# Antibody Fv substitutions against a Pseudomonadota response regulator

Target, a response regulator or possibly one domain of it: MQIGVDCNLAVGNWRIFVLDTDEIGRMAVQFMLHDEYETHEIASLQAAVAKAQDWPPDLIILGEALLDDGRLTVEMVSEQFPNARLMLVVGEARSALSQPVISKGFVFLHKPLRLEDVRAKVAAVLQN

Starting Fv: VH: EVQLVQSGAEVKKPGSSVKVSCKASGGTFSYLAISWVRQAPGQGLEWMGGIYLLLDTVNYAQKFQGRVTITADESTSTAYMELSSLRSEDTAVYYCARLLGVPGPFASWGQGTLVTVSS VL: NFMLTQPHSVSESPGKTVTISCTRSSGSDRRYDVYWYQQRPGSAPTTVIYRNDERASGVPDRFSGSIDSSSNSASLTISGLKTEDEADYYCQSYDNSFKSYVFGGGTKLTVL

Predicted starting complex, target first:
Amino acid sequence: MQIGVDCNLAVGNWRIFVLDTDEIGRMAVQFMLHDEYETHEIASLQAAVAKAQDWPPDLIILGEALLDDGRLTVEMVSEQFPNARLMLVVGEARSALSQPVISKGFVFLHKPLRLEDVRAKVAAVLQN
Amino acid sequence: EVQLVQSGAEVKKPGSSVKVSCKASGGTFSYLAISWVRQAPGQGLEWMGGIYLLLDTVNYAQKFQGRVTITADESTSTAYMELSSLRSEDTAVYYCARLLGVPGPFASWGQGTLVTVSS
Amino acid sequence: NFMLTQPHSVSESPGKTVTISCTRSSGSDRRYDVYWYQQRPGSAPTTVIYRNDERASGVPDRFSGSIDSSSNSASLTISGLKTEDEADYYCQSYDNSFKSYVFGGGTKLTVL
Repeated sequence: MQIGVDCNLAVGNWRIFVLDTDEIGRMAVQFMLHDEYETHEIASLQAAVAKAQDWPPDLIILGEALLDDGRLTVEMVSEQFPNARLMLVVGEARSALSQPVISKGFVFLHKPLRLEDVRAKVAAVLQN
Repeated sequence: EVQLVQSGAEVKKPGSSVKVSCKASGGTFSYLAISWVRQAPGQGLEWMGGIYLLLDTVNYAQKFQGRVTITADESTSTAYMELSSLRSEDTAVYYCARLLGVPGPFASWGQGTLVTVSS
Repeated sequence: NFMLTQPHSVSESPGKTVTISCTRSSGSDRRYDVYWYQQRPGSAPTTVIYRNDERASGVPDRFSGSIDSSSNSASLTISGLKTEDEADYYCQSYDNSFKSYVFGGGTKLTVL
């Protein structure tokens, strides 16, 4: 499978934040990725920003539940982590509206999540 | 788009303090990170410190620790930088700038505030 | 903090290409990002390059950035030089250990 480490750096694993208020969704994604990446599940934007000051992520996997109350937008989250790529986990309601936007710093993961698809998309996002 | 407007130029005596304001418009102020960067005449840019409003935290460059205080007033969407015990080498243009995330670039810059320290 | 070293000045003719280097004084055990700013005389800086090679909105595509991790350096390349490109250019990066931002000393670009 894809190596999650940039071979031009001294040493390091890719660092992933799974950012979602939905505990079950958060744990599912972490389970799919923890063997290959340094993955941290985080329940709030504030906690994610605080951790990033000392431990900057390479990728944010954002659960749509974080956006549901309308107080946060994808752009507001993206702006807090300008050096991280962004992926958005969406359910069926948002899937009909999505367009794949890999070159714009995020890509969609459509529920129901499948291990092979999640791992393949994460590897592709980190290589770019 | 976030815009930053700073207070006007100041002339100060050695040993005194200066407080420069930076009013933000656009965006949601509580989500901004505002930094202060100075530039002495003919010199480069020097980061002094910044406030990360979402976390209610302030970080200072080691060179300025103990002399600089950075605050913000959310009701007026204004950040402040106060530099104490002024010396002639503190003569500089002081910029506020919006920092995108941590780590991140400085995106929006204020117009600059000239502070002149002379007797 | 680490230091970022830039050449003091560079010059080149209109239409040509120039590269401005930015070298970090100590290596990193991780990927790091470098940002570039342009400052014209009497003006505030403006952001040119986000995140190593991403241009800010409104920046011409003749501006490009790159990273060479093996030499701990970044480069800003300006092709098709125009007289309006005369300015001071600064690189900048983040120091994790001190939660602080470091600027390079600046490079004066002259277009002759």

HC and LC mark the binder's heavy and light chains, and numbering runs sequentially along each chain shown. All structures and binding effects here were computed, and none is an experimental finding.

The site centred on two stretches of the target, L45 to D58 and L72 to R85, each including a helix and an adjoining loop. In the starting model, HC CDR-H1 and CDR-H2 covered a hydrophobic patch of target L45, V49, L72 and M76, while CDR-H3 reached target Q53, P56, E79, P82 and N83. The LC faced a more polar surface around target R15, D54, D58 and N83. Each mutant was made from, and compared with, the best design so far, called the incumbent.

## LC N96R

In a word, the prediction for LC N96R was better. In CDR-L3, asparagine had hydrogen-bonded to the backbone of target D54 and rested against target P56. Arginine kept both contacts, although it brought a positive charge near target R15. Nearby, LC D29 gained a salt bridge to target R15, and LC R30 moved from that residue to target G12, so the benefit may have been indirect. This mutant became the incumbent.

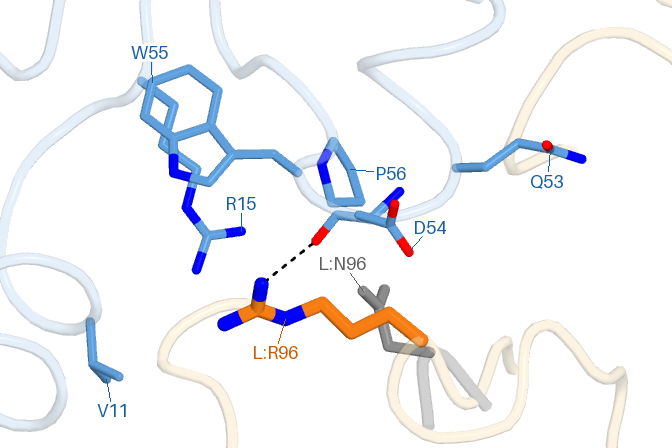
LC N96R near target R15, D54 and P56, with the old side chain gray, the new one orange and target residues blue. These views use one predicted model apiece and draw its polar contacts as dashes; only those that persist from model to model count as bonds in the text.

## LC R51H

The LC R51H mutant was predicted to bind on par with the incumbent. This CDR-L2 arginine had lain against target N83 and hydrogen-bonded to its backbone, close to the like charge of target R85. Histidine kept only the packing, and the LC D29 salt bridge also disappeared. Reduced repulsion may have offset the lost bonds. The substitution was not kept.

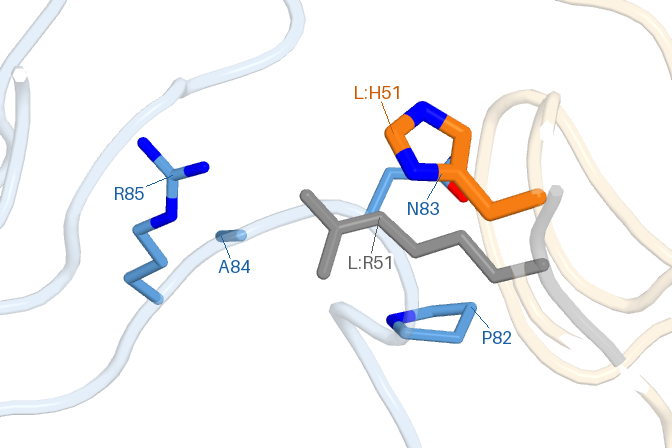
LC R51H beside target P82, N83, A84 and R85.

## LC Y35H

With LC Y35H in the binder, affinity was expected to hold steady. The CDR-L1 tyrosine had hydrogen-bonded to target N83, which the shorter histidine hardly reached. HC P103 also traded its backbone hydrogen bond to target N83 for packing and left target P56. The contacts did not explain why these losses cost so little. The incumbent stood.

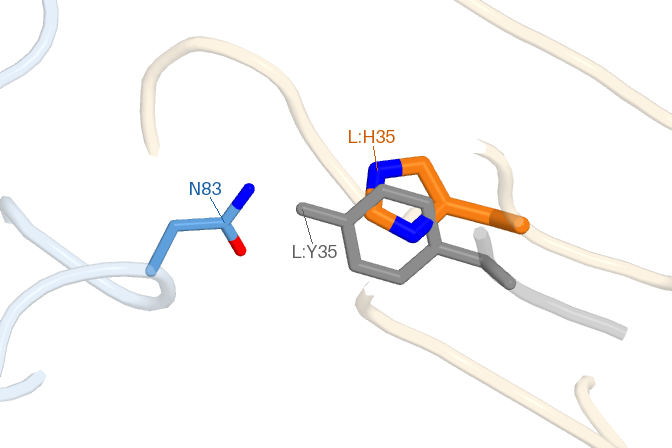
LC Y35H beside target N83.

## HC G104N

The computed verdict on HC G104N was far worse. This CDR-H3 glycine had only grazed target P82 and N83, yet with asparagine the binder could not be placed reliably. The loop may have needed glycine's small size or its unusual backbone freedom. Glycine was retained.

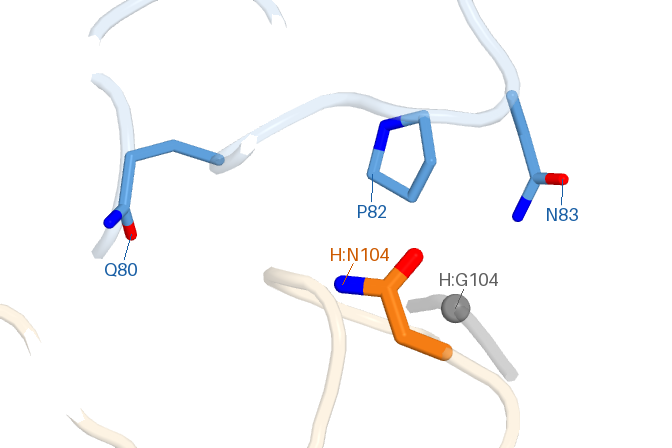
HC G104N with target Q80, P82 and N83.

## LC Y94N

The LC Y94N mutant was predicted to bind more weakly than the incumbent. Tyrosine had reached from CDR-L3 to hydrogen-bond with the backbone of target Q53. The mutant gave no dependable binding geometry, so it could only be inferred that asparagine lacked the reach or bulk of the ring. It was set aside.

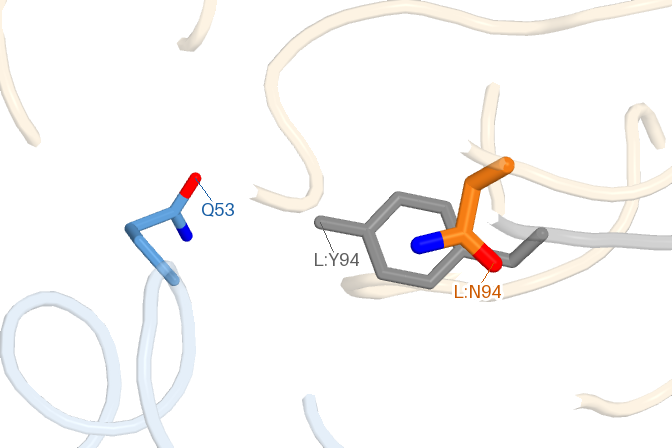
LC Y94N with target Q53.

## LC D33Y

When the binder carried LC D33Y, its modelled affinity rose. Aspartate in CDR-L1 had touched only target N83, whereas tyrosine lay against both N83 and P56. Aromatic rings pack well on proline, which may have helped. The binder also shifted: LC R31 gained contacts with target R15 and the backbone of target N13, while the LC D29 salt bridge and a backbone bond from HC V102 to target Q80 were lost. The incumbent became LC D33Y/N96R.

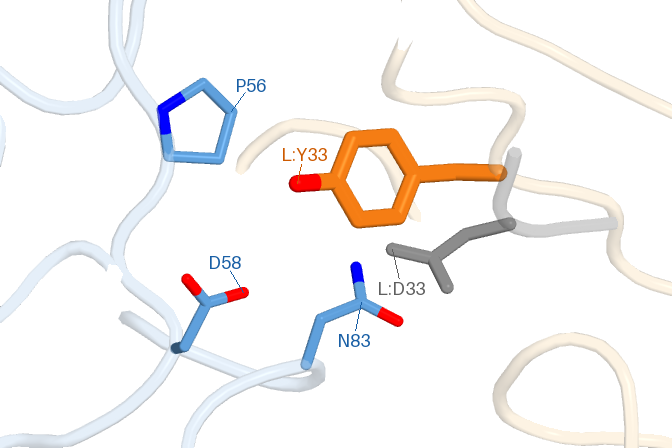
LC D33Y among target P56, D58 and N83.

## HC G104D

Put briefly, HC G104D was far worse in prediction. Glycine's glancing contact with target P82 and N83 gave way to a complex too uncertain to interpret. Since neutral asparagine had also fared badly, the loss of glycine was a likelier cause than the added charge. The incumbent was unchanged.

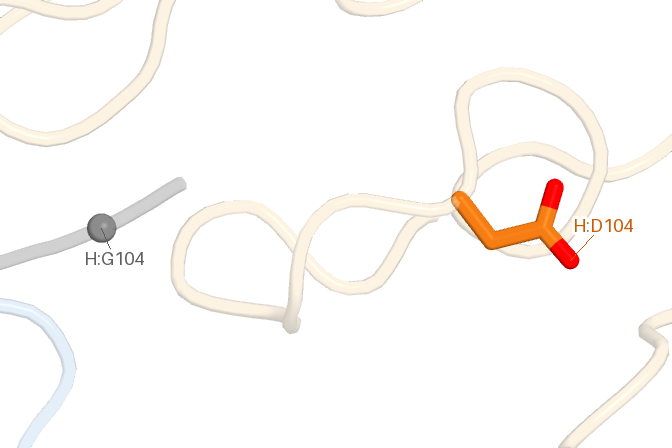
HC G104D, with the mutant laid onto the earlier design's pose and no target residue near enough to draw.

## LC R31L

Weaker binding than the incumbent's was expected of LC R31L. The CDR-L1 arginine had formed a salt bridge with target D58, hydrogen-bonded to the backbone of target N13 and lain along target R15 despite their like charges. Leucine made no lasting contact, and the shifted binder lost the bond from HC Y52 to target Q80. This polar edge of the site apparently suited a long, hydrogen-bonding side chain, and arginine stayed.

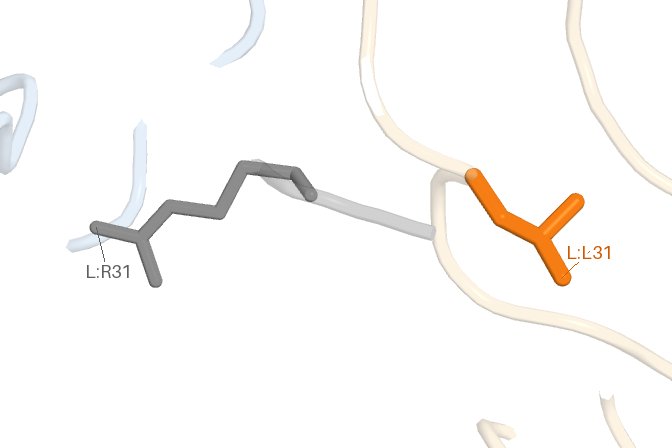
LC R31L, with the old binder laid onto the new pose and no target residue near enough to draw.

## HC G104P

With HC G104P in place, computed affinity fell sharply. Glycine had sat at the fringe of target P82 and N83, and the proline mutant yielded no trustworthy complex. Proline restricts the backbone, and its result matched those of asparagine and aspartate, suggesting that CDR-H3 relied on a shape that glycine adopts most easily. The substitution was discarded.

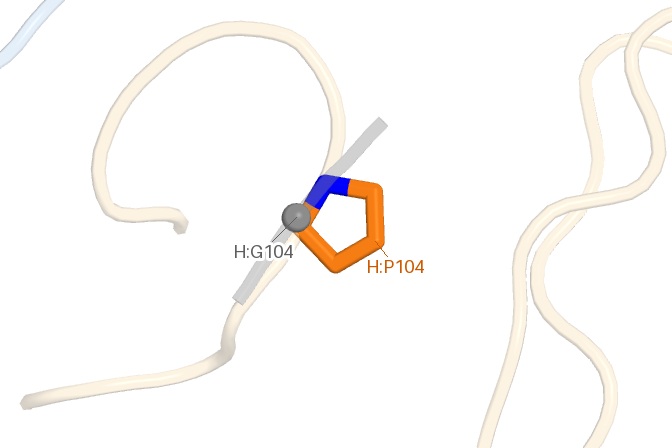
HC G104P, with no target residue near enough to draw.

## HC L100H

Summed up in a word, the forecast for HC L100H was worse. Leucine in CDR-H3 had nestled against target E79 and P82, but histidine kept only P82. The binder moved, and LC Y33 came away from target P56. A flat, polar ring probably fitted this spot less well than a branched aliphatic chain. The mutant was dropped.

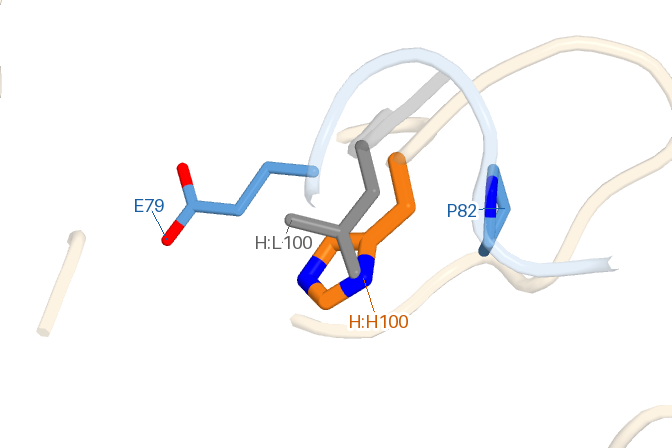
HC L100H beside target E79 and P82.

## HC L54H

The HC L54H mutant was predicted to bind far more weakly than the incumbent. This CDR-H2 leucine had covered target L45 and V49, with its backbone hydrogen-bonded to target Q46. Histidine left the binding mode unresolved, plausibly because a polar ring was a poor match for that hydrophobic helix face. Leucine remained.

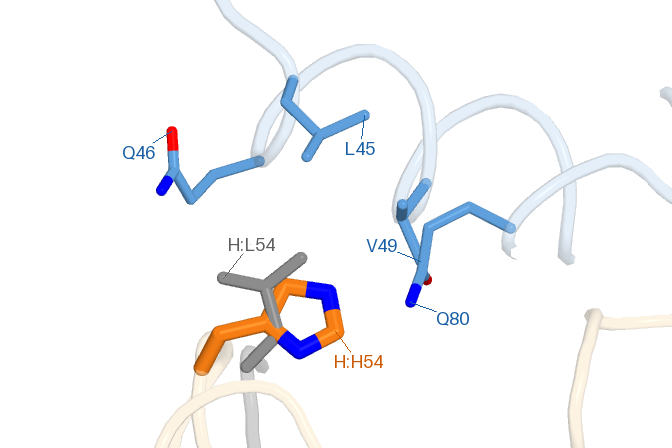
HC L54H with target L45, Q46, V49 and Q80.

## HC L99Q

Once the binder carried HC L99Q, its predicted affinity went up. Neither leucine nor glutamine at this CDR-H3 position touched the target consistently, so direct contacts did not explain the gain. The binder resettled, with HC G101 gaining a backbone hydrogen bond to the backbone of target E79. LC R96 drew away from the like charge of target R15, gave up its bond to target D54 and leaned on target P56. An effect on loop shape seemed possible. HC L99Q joined LC D33Y/N96R in the incumbent.

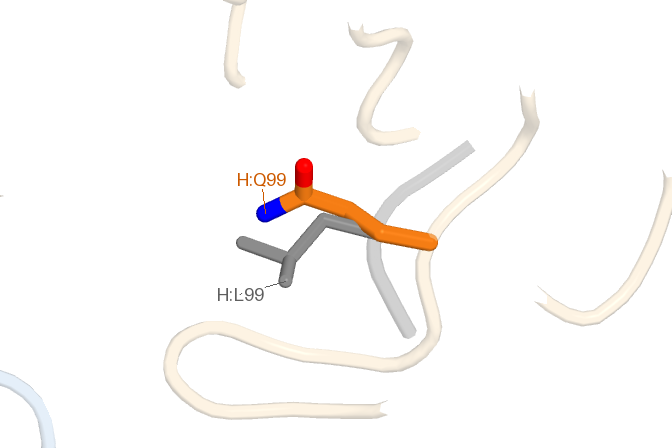
HC L99Q, with no target residue near enough to draw.

## HC P103D

The computed verdict on HC P103D was better. Proline in CDR-H3 had bonded to target N83 through its backbone alone. Aspartate kept that bond and added one from its side chain, a carboxylate being a natural acceptor for an asparagine amide. As the binder shifted, LC Y94 and LC K99 gained contacts with target Q53, while HC P105 left target P82 and LC Y33 left target P56. The new contacts presumably outweighed the lost packing. The incumbent became HC L99Q/P103D with LC D33Y/N96R.

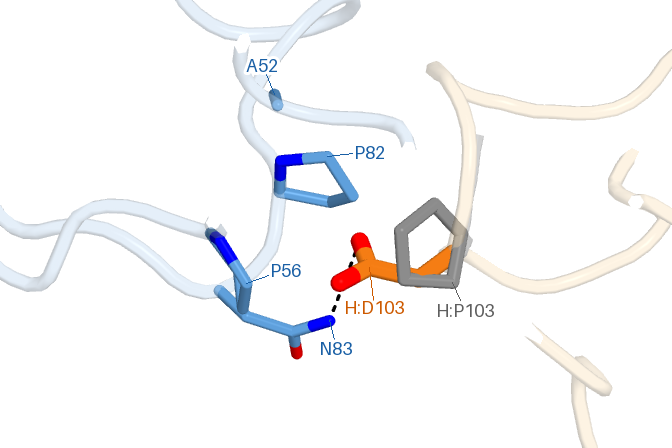
HC P103D among target A52, P56, P82 and N83.

## LC Y50R

Binding on par with the incumbent's was expected of LC Y50R. This framework tyrosine had merely brushed target M1 and Q2, and arginine found no regular partner. The binder moved and lost the bond from LC Y94 to target Q53, but the position itself seemed too peripheral to matter much. Tyrosine was kept.

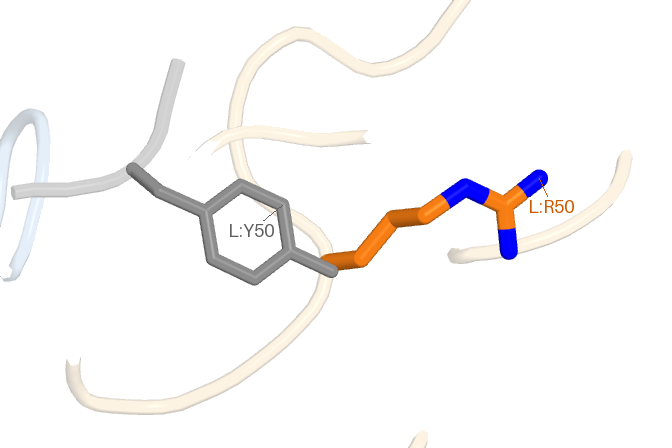
LC Y50R, with the old binder laid onto the new pose and no target residue near enough to draw.

## LC R30Y

With LC R30Y, modelled affinity held steady. The CDR-L1 arginine had only skimmed target C7, N8, V11 and G12. Tyrosine lay against target R15 and D58 and hydrogen-bonded to D58 and the backbone of target N13, while LC R96 gained bonds to the backbone of target A52 and Q53. However, LC R31 lost its packing against target R15 and P56, so the two neighbours may have competed for one surface. The incumbent stood.

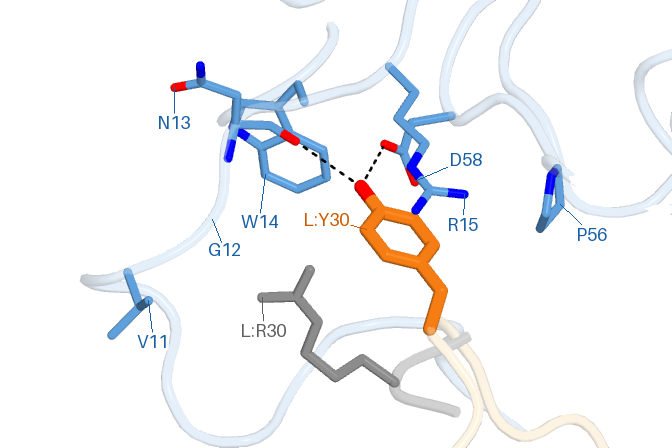
LC R30Y near target G12, N13, R15, P56 and D58.

## HC Y31F

In a word, HC Y31F was predicted to be neutral. The CDR-H1 tyrosine had covered target L45, L72 and M76, with a backbone hydrogen bond to target Q80. Phenylalanine kept all but the L45 contact as the binder shifted, suggesting that the ring mattered more than the hydroxyl. The substitution was not adopted.

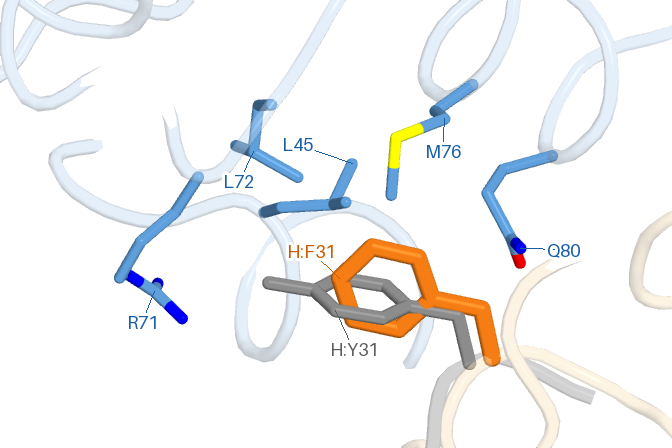
HC Y31F among target L45, R71, L72, M76 and Q80.

## HC G101Q

The HC G101Q mutant was expected to bind much more weakly than the incumbent. This CDR-H3 glycine had made a backbone-to-backbone hydrogen bond with target E79, and with glutamine no credible arrangement of the complex emerged. So close an approach may have left no room for a side chain. Glycine stayed.

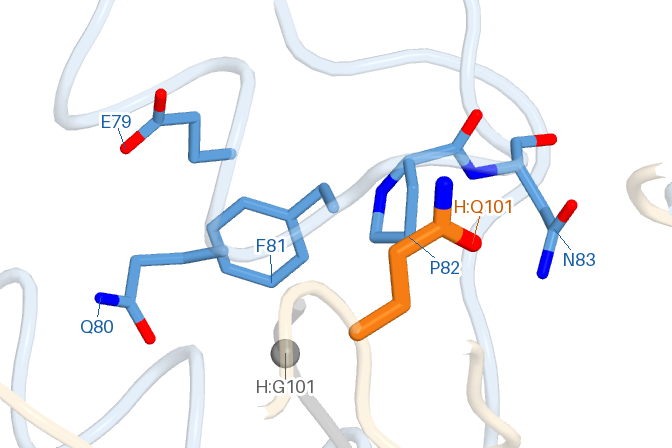
HC G101Q, with the mutant laid onto the earlier design's pose beside target E79, Q80, F81, P82 and N83.

## HC L99Q/P103D with LC D33Y/N96R

The best design overall carried HC L99Q/P103D and LC D33Y/N96R. It was predicted to bind far better than the starting Fv, and its interface was modelled with confidence.

Final Fv: VH: EVQLVQSGAEVKKPGSSVKVSCKASGGTFSYLAISWVRQAPGQGLEWMGGIYLLLDTVNYAQKFQGRVTITADESTSTAYMELSSLRSEDTAVYYCARQLGVDGPFASWGQGTLVTVSS VL: NFMLTQPHSVSESPGKTVTISCTRSSGSDRRYYVYWYQQRPGSAPTTVIYRNDERASGVPDRFSGSIDSSSNSASLTISGLKTEDEADYYCQSYDRSFKSYVFGGGTKLTVL

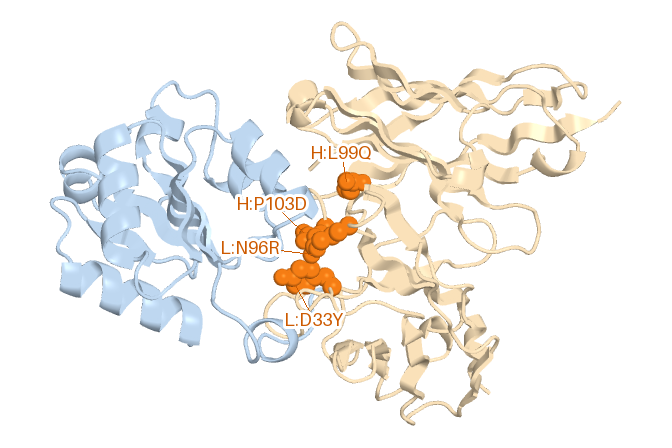
The whole final complex, with the target pale blue, the binder pale orange and the side chains that differ from the start as orange spheres.

## What this target wants from a binder

On the hydrophobic patch of target L45, V49, L72 and M76, the predictions favored nonpolar cover: leucine at HC 54 and an aromatic ring at HC 31, either tyrosine or phenylalanine. HC Y52 and HC L55 also lay there but were never varied, nor were the salt bridges from HC R98 to target E79 and LC K99 to target D54.

Around target E79, P82 and N83, they favored a closely fitting CDR-H3, with leucine at HC 100, glycines at HC 101 and HC 104, and aspartate at HC 103 to hydrogen-bond with target N83. Glutamine was preferred to leucine at HC 99, apparently for indirect reasons.

On the polar side, they favored side chains with reach: arginine at LC 31 for target D58, tyrosine at LC 33 against target N83, tyrosine at LC 94 for the backbone of target Q53, and arginine at LC 96 over target D54 and P56. LC 30, 35, 50 and 51 each tolerated the one substitution tried, without gain.

The predictions weighed most heavily against replacing either CDR-H3 glycine or putting histidine at HC 54, and also against histidine at HC 100, leucine at LC 31 and asparagine at LC 94.